# Designing a minibinder for a Vibrio response regulator

The target is a response regulator transcription factor from Vibrio.

Target sequence: MKCLVVDDHPIVGAAVKSTIGQLPYISAVDSEPSAEKALQLATSQHYDLLVLDVDLGDSNGFDFLTRIRARGYRGKVLFLSADKNAIHADTAMKLNANGFVYKSESLETLGGAIESILQGYSYFKFPHKDQQRQLGKPLSTREKMVLDYLIQGKGNADIAEVLSLSAKTVSTYKARILKKYNANNIVELITMLK

Starting binder sequence: MSEEEEERERRLRLLSLLIKVRRALSRGEKYSVVEEGNVRVEIRREEDDYVVVKIDVNGRKYLLHATAEEIEDPIIYVVLEAENQ

Predicted structure:
Amino acid sequence: MKCLVVDDHPIVGAAVKSTIGQLPYISAVDSEPSAEKALQLATSQHYDLLVLDVDLGDSNGFDFLTRIRARGYRGKVLFLSADKNAIHADTAMKLNANGFVYKSESLETLGGAIESILQGYSYFKFPHKDQQRQLGKPLSTREKMVLDYLIQGKGNADIAEVLSLSAKTVSTYKARILKKYNANNIVELITMLK
Amino acid sequence: MSEEEEERERRLRLLSLLIKVRRALSRGEKYSVVEEGNVRVEIRREEDDYVVVKIDVNGRKYLLHATAEEIEDPIIYVVLEAENQ
Repeated sequence: MKCLVVDDHPIVGAAVKSTIGQLPYISAVDSEPSAEKALQLATSQHYDLLVLDVDLGDSNGFDFLTRIRARGYRGKVLFLSADKNAIHADTAMKLNANGFVYKSESLETLGGAIESILQGYSYFKFPHKDQQRQLGKPLSTREKMVLDYLIQGKGNADIAEVLSLSAKTVSTYKARILKKYNANNIVELITMLK
Repeated sequence: MSEEEEERERRLRLLSLLIKVRRALSRGEKYSVVEEGNVRVEIRREEDDYVVVKIDVNGRKYLLHATAEEIEDPIIYVVLEAENQ
């Protein structure tokens, strides 16, 4: 079986390609970060499985699927999402995708999902109902320290100085904190923590 | 059969299935199978209150992963979508 991976993050696309290439039923895997080039590839070659990132930069994987199906694609489809948004899982199911997995899952979990899809299952992982809960994954000690300063309104440079970290390291911790609380920005995070 | 009668029968079958699923989950068994009409649901308990649920509806097969507390809504969605074709 032949697979096409469409993800505008080349490092992620390479990791997914490597994982899929280890599966016993897969003879070839192509990875294409450009949605427009991926559409050309999928129109000119035969693929049995498409692995589509929901977010393709200037476009999205749902639009890509609609466009490739209009061109006659009838193979299997797995969506990947960086965002634990229930609307994305629901949209994928209503489009009759064969699966939906989050990028935050392990590569082993991705491989298992793909094997299940190739065996004829529709694989869906639904997000937790996380509305009132502040029980995201536990914060590390460093993340807790960074969060305390973020609540005080300190910028990345000030936090880096106080904690003897690089500004890049503080930005990484900030991103992890936002992800663990499923917040899009610091204002939203502070509102959630009242 | 009228559309109202078919809708009522679908609701009754779904309710009966959910009662069986809730009973299986409350018993805490490692593995359970629940059947209602042409719907087959296999429930496997994992660690940390997670369940893996396999659903077969008229040969359409689904594999759902959620917590025991959150699994019922996905089951409802899948059964309703599979019956609507």

All structures and outcomes here are computed predictions about the interface, not measurements.

## 1. Positions 64, 70 and 77

This design changes the binder's leucine 64 to glycine, glutamate 70 to glutamine and tyrosine 77 to histidine. Leu64 grazes the target's Phe124 and Phe126, loop residue Glu70 meets its His128, and helical Tyr77 rests on its Met93 and Lys94. Would you keep these replacements?

Prediction: Drop them; binding suffers. The variant has no reliable placement on the target, so its contacts offer no explanation. Glycine, a poor strand former, is one suspect.

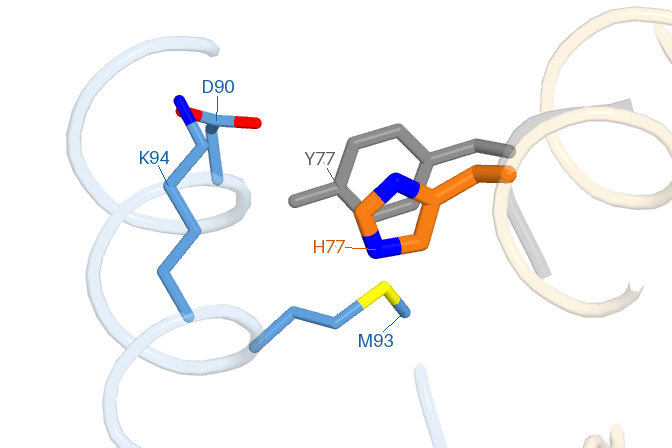
Tyrosine 77 to histidine, overlaid on the earlier pose near target Asp90, Met93 and Lys94, with the old side chain gray, the new one orange and target residues blue. Here and below, any dashes link polar atoms that lie close in one sampled model; the description keeps to bonds found in a majority of the models.

## 2. Positions 74 and 78

In the binder's second helix, proline 74 goes to glutamate and valine 78 to phenylalanine. The old residues contact the target's Phe126 and Met93, respectively. Does this loosen the binder's hold?

Prediction: Yes, the hold is reduced. Again, the binding arrangement is uncertain. A charge beside Phe126 or extra bulk beside Met93 could disturb this nonpolar patch.

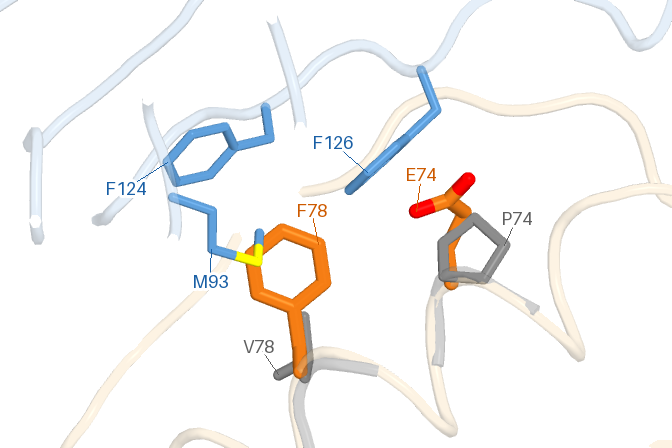
Proline 74 to glutamate and valine 78 to phenylalanine, overlaid on the earlier pose near target Met93, Phe124 and Phe126.

## 3. Position 64

The sole replacement is leucine 64 to alanine, in the binder's fourth strand, where leucine only brushes the target's Phe124 and Phe126. Would binding remain the same?

Prediction: No, it would decrease. No convincing complex emerges. Such light contacts hardly explain the loss, so leucine may also support the binder's own fold.

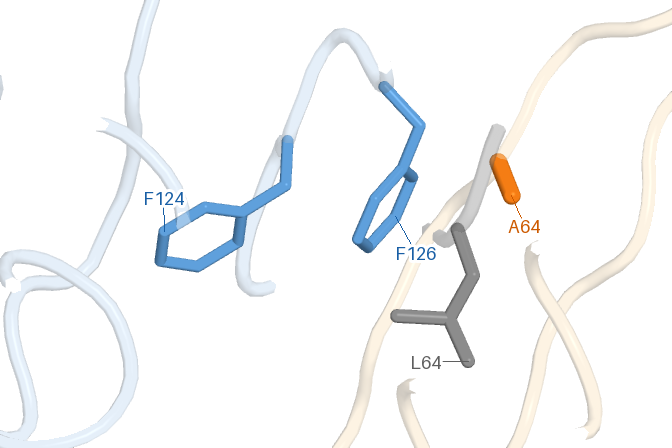
Leucine 64 to alanine, beside target Phe124 and Phe126.

## 4. Positions 55 and 77

Isoleucine 55 goes to valine and tyrosine 77 to leucine. Ile55, in the binder's third strand, has no lasting target contact, while Tyr77 lies against the target's Met93 and Lys94. Keep or drop?

Prediction: Either way; binding hardly shifts. Val55 stays out of the interface, Leu77 retains Met93, and the binder's Glu81 picks up Lys94. An aromatic ring seems dispensable at 77. The starting binder remains the working design.

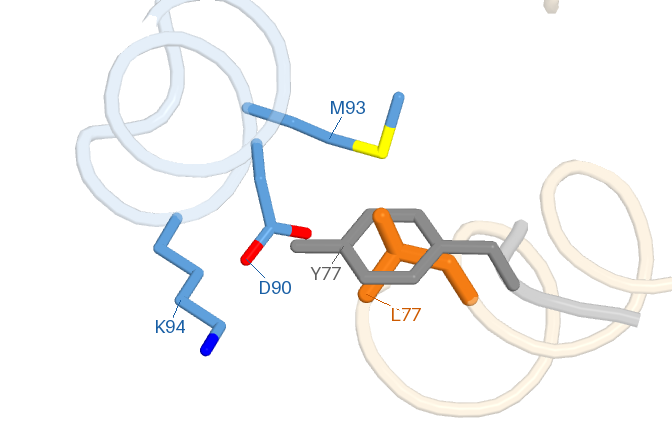
Tyrosine 77 to leucine, beside target Asp90, Met93 and Lys94.

## 5. Positions 54, 63 and 70

Here lysine 54 goes to glutamine, leucine 63 to methionine and glutamate 70 to glutamine. Lys54 touches the target's Tyr121, and Glu70 its His128. Leu63 nestles against the target's Tyr121 and Tyr123 while pairing backbones with Ser122 and Phe124. Is the hold reduced?

Prediction: No, it is essentially unaffected. Met63 reproduces leucine's contacts, Gln54 hydrogen-bonds to Tyr121, and Gln70 bonds to the target backbone at Pro127. Exposed hydrogen bonds compete with water, which may explain their small return. The working design stays.

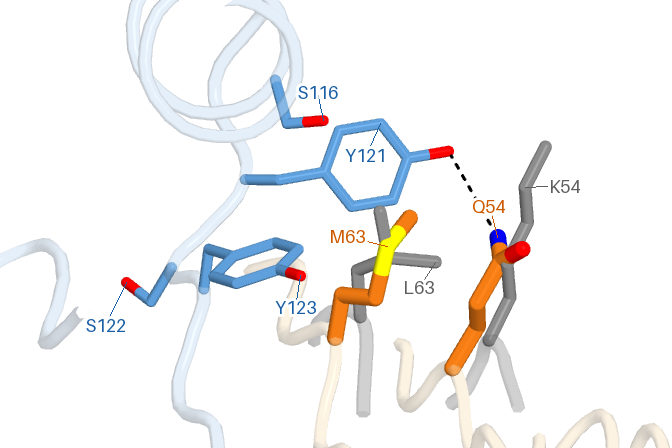
Leucine 63 to methionine and lysine 54 to glutamine, near target Ser116, Tyr121, Ser122 and Tyr123.

## 6. Positions 46, 63 and 65

The replacements are glutamate 46 to arginine, leucine 63 to isoleucine and histidine 65 to valine. Glu46, in the binder's second strand, makes no consistent target contact. In the fourth strand, Leu63 meets the target's Tyr121 and Tyr123, and His65 its Lys125. Would binding stay as it is?

Prediction: No, it would increase greatly. Ile63 preserves leucine's contacts. Val65 touches Tyr123 and Lys125 and adds backbone hydrogen bonds to the target's Phe124 and Phe126, while the binder's Tyr50 also reaches Lys125.

Isoleucine and valine branch close to the backbone and favor strands, so they plausibly stabilize this longer pairing. Arg46 sits near the like charge of Lys125, which is no obvious help, though the effects cannot be separated. This becomes the working design.

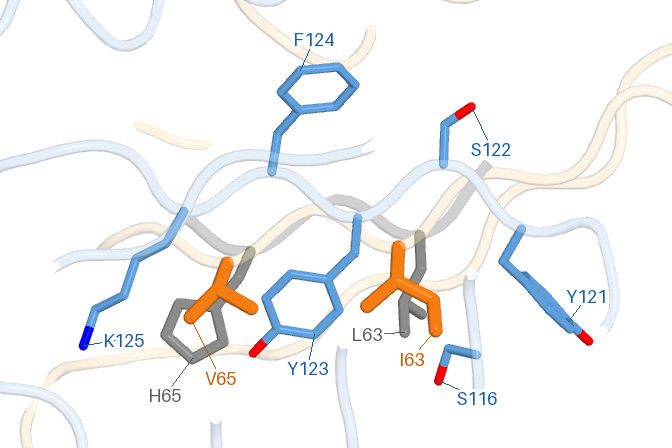
Leucine 63 to isoleucine and histidine 65 to valine, beside target Ser116 and Tyr121 through Lys125.

## 7. Positions 46, 63 and 64

Next, arginine 46 goes to tryptophan, isoleucine 63 to leucine and leucine 64 to tyrosine. Arg46 neighbors the target's Lys125, Ile63 lies along its strand from Tyr121 to Phe124, and Leu64 now presses against Phe124. Would you keep this variant?

Prediction: Drop it; binding suffers badly. Its position on the target is unresolved. Leucine at 63 was compatible with the starting complex, so suspicion falls more on the large new rings at 46 and 64.

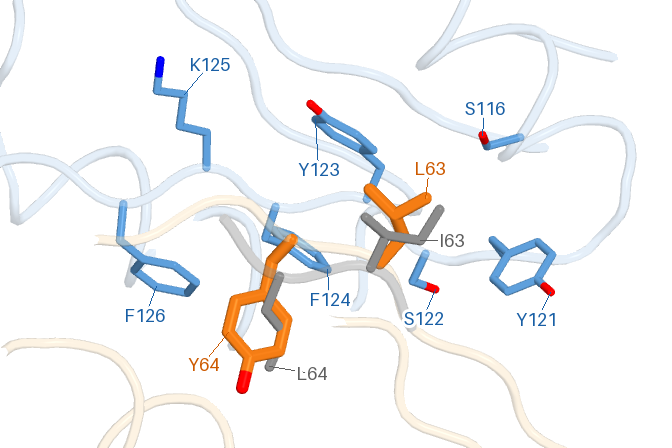
Isoleucine 63 to leucine and leucine 64 to tyrosine, overlaid on the earlier pose near target Ser116 and Tyr121 through Phe126.

## 8. Position 70

This design changes glutamate 70 to glycine. In the working design, the glutamate touches the target's His128 and Lys129 and hydrogen-bonds to the Lys129 backbone. Does the replacement weaken the hold?

Prediction: No, the hold becomes firmer. Gly70 makes no persistent target contact, but the binder's Tyr50 now meets His128. Glycine may free space or let the loop adopt a more comfortable shape. It joins the working design.

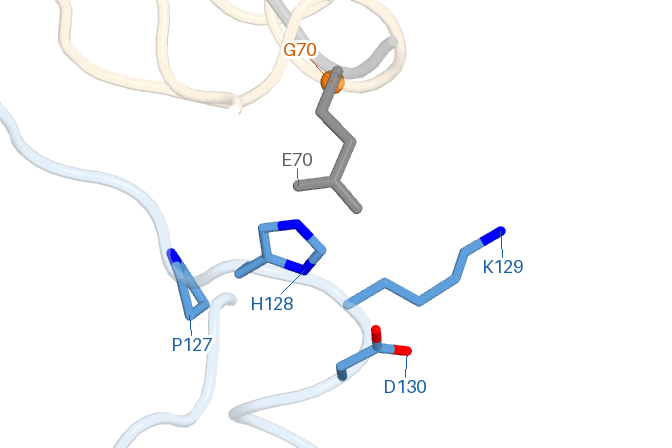
Glutamate 70 to glycine, near target Pro127, His128, Lys129 and Asp130.

## 9. Position 81

Glutamate 81, late in the binder's second helix and without a regular target partner, goes to histidine. With only this difference, would binding remain the same?

Prediction: Yes, roughly the same. His81 hydrogen-bonds to the target's Asn96 and the binder shifts position, apparently with no net benefit. The working design keeps glutamate.

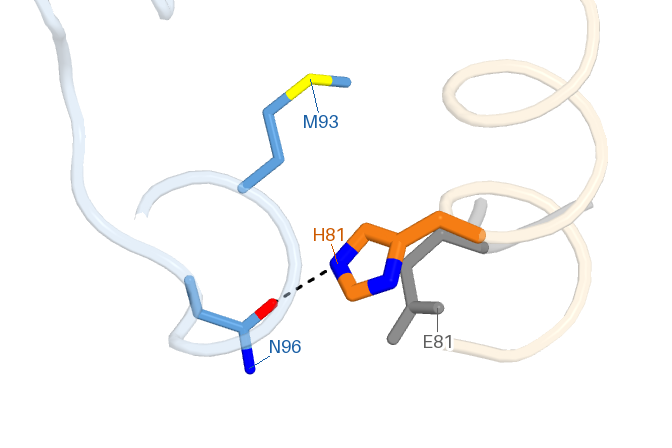
Glutamate 81 to histidine near target Met93 and Asn96, with the old binder overlaid on the new pose.

## 10. Positions 74, 77 and 81

Along that helix, proline 74 goes to alanine, tyrosine 77 to leucine and glutamate 81 to histidine. Pro74 contacts the target's Phe126, Tyr77 its Met93 and Lys94, and Glu81 nothing consistently. Keep them or drop them?

Prediction: Keep them; binding improves. Ala74 retains Phe126, and Leu77 spans the target's Asp90, Met93 and Phe126. His81 rests against Met93 and Lys94, hydrogen-bonding to Asn96 and the Met93 backbone.

Elsewhere, the binder's Tyr62 gains contact with Phe124, Val78 with Met93 and Gln85 with Asn96, while Tyr50 loses its packing against His128 and Leu64 against Phe124. Leu77 and His81 each appeared in neutral designs, so alanine or the combination may seat the helix better. All three enter the working design.

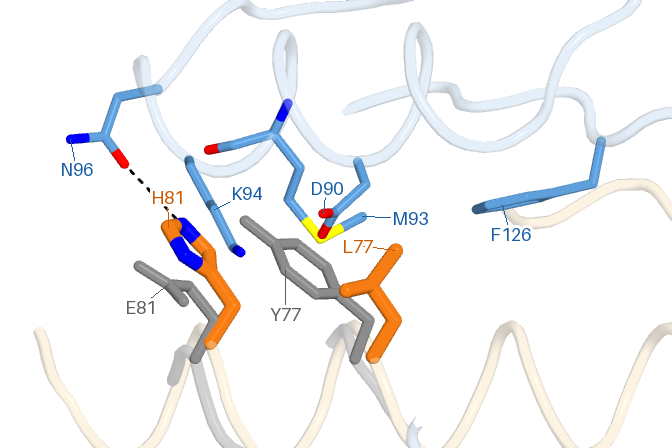
Tyrosine 77 to leucine and glutamate 81 to histidine near target Asp90, Met93, Lys94, Asn96 and Phe126, with the old binder overlaid on the new pose.

## 11. Position 70

The binder's glycine 70, a loop residue with no stable target contact, goes to proline. Does this reduce the hold?

Prediction: Yes, sharply. Pro70 just skims the target's Pro127. The binder's Tyr62 leaves Phe124, His81 leaves Lys94, and Arg46 moves away from Lys125. Proline restricts the backbone, probably denying the loop a shape that glycine allows.

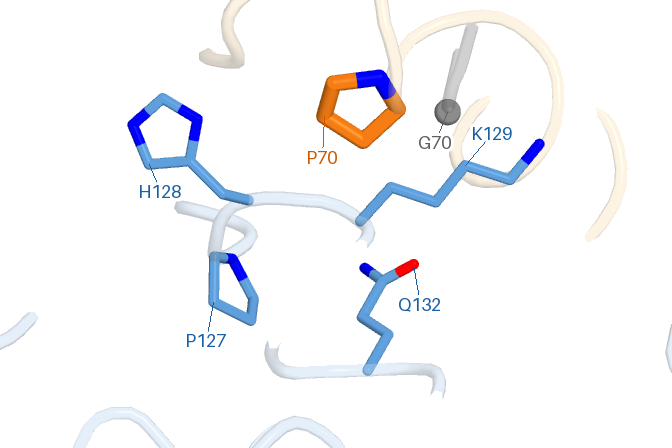
Glycine 70 to proline, near target Pro127, His128, Lys129 and Gln132.

## 12. Positions 19, 62 and 69

This design changes isoleucine 19 to alanine, tyrosine 62 to arginine and glutamate 69 to aspartate. Ile19, in the binder's first helix, has no steady target partner. Tyr62 lies against the target's Ser122 and Phe124, and Glu69 grazes its Lys129. Would binding be unchanged?

Prediction: No, it would fall steeply. Arg62 keeps only Ser122, while Asp69 meets Lys129 but approaches the target's negatively charged Asp130. The binder shifts, and its Gln85 loses the bond to Asn96. Losing the ring at 62 or internal support at 19 could each contribute.

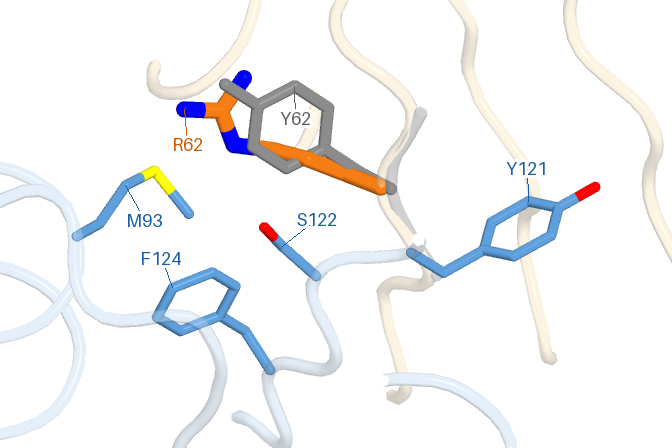
Tyrosine 62 to arginine, near target Met93, Tyr121, Ser122 and Phe124.

## 13. Position 66

Alanine 66, which ends the binder's fourth strand and lightly touches the target's Phe126, goes to methionine. Would you keep it?

Prediction: Drop it; binding weakens. Met66 still only brushes Phe126. The binder shifts, pulling its Ala74 off Phe126 and Leu77 off the target's Asp90 and Met93. The longer side chain seems to displace the neighboring helix.

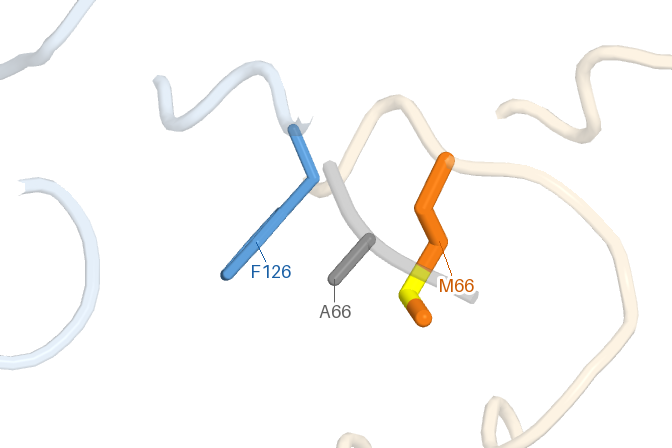
Alanine 66 to methionine, beside target Phe126.

## 14. Positions 69 and 78

Glutamate 69 goes to aspartate and valine 78 to alanine. The loop glutamate has glancing contact with the target's Lys129, and the helical valine sits against its Met93. Does the hold loosen?

Prediction: No, it becomes firmer. Asp69 lies against Lys129 and forms a salt bridge with it. Ala78 only skims Met93, and the Tyr62 contact with target Phe124 and His81 contact with target Lys94 disappear.

The shorter acid may position its charge better, although Asp69 also appeared in the much poorer design 12 and is never tested alone. Both replacements enter the working design.

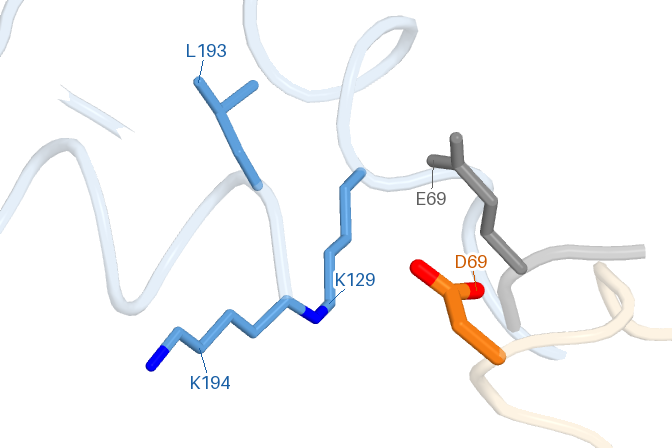
Glutamate 69 to aspartate, near target Lys129, Leu193 and Lys194.

## 15. Positions 50, 63 and 64

The replacements are tyrosine 50 to histidine, isoleucine 63 to tyrosine and leucine 64 to methionine. Tyr50, in the binder's third strand, touches the target's Lys125 and hydrogen-bonds to its His128 backbone. Ile63 meets the target's Tyr121 and Tyr123, while Leu64 grazes Met93, Phe124 and Phe126. Would binding remain the same?

Prediction: No, it would decrease greatly. His50 loses the hydrogen bond and scarcely reaches Lys125. Tyr63 keeps isoleucine's contacts, and Met64 presses closer to leucine's partners. The binder shifts, bringing its Lys54 onto Tyr121 and Tyr62 onto Met93. The added packing apparently cannot offset the loss at 50 or a less favorable fit. The working design stands.

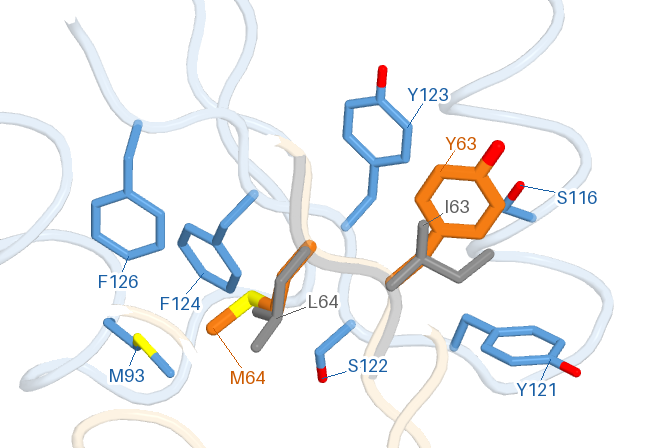
Isoleucine 63 to tyrosine and leucine 64 to methionine near target Met93, Ser116, Tyr121 through Phe124, and Phe126, with the old binder overlaid on the new pose.

## What this target wants

Design 14 is the best overall, with a confidently modelled interface and far better predicted binding than the starting binder.

Final sequence: MSEEEEERERRLRLLSLLIKVRRALSRGEKYSVVEEGNVRVEIRRREDDYVVVKIDVNGRKYILVATADGIEDAIILAVLHAENQ

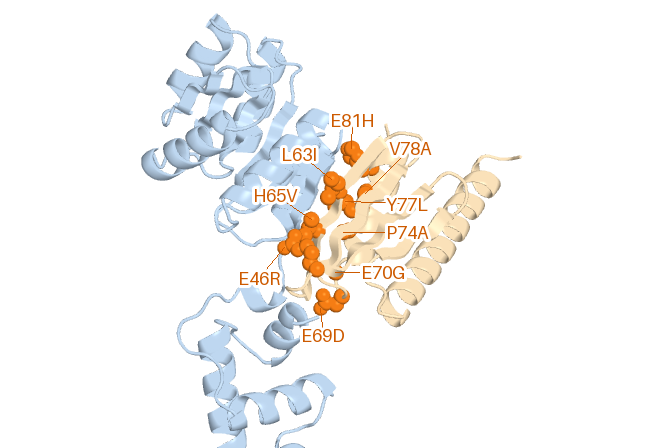
The final complex, with the target pale blue, the binder pale orange and side chains that differ from the start as orange spheres.

The predictions favor a binder strand that pairs with the target's Ser122 through Phe126. Binder Lys61, Ile63 and Val65 supply the backbone hydrogen bonds, with branched nonpolar side chains at 63 and 65 covering the target's Tyr121, Tyr123 and Lys125. Between them, the best design retains Tyr62 and Leu64.

Beside that strand, the predictions favor modest nonpolar residues around the target's Met93 and Phe126: alanine at binder positions 66 and 74, and leucine at 77. Polar groups line the edges, with binder His81 and Gln85 bonding to target Asn96, Tyr50 to the His128 backbone, and Asp69 to Lys129. Flexible glycine suits position 70.

The clearest things to avoid, each predicted to weaken binding on its own, are alanine at 64, methionine at 66 and proline at 70. Large aromatics at 46, 63, 64 or 78 and charges at 62 or 74 also deserve caution, though they appear only alongside other replacements.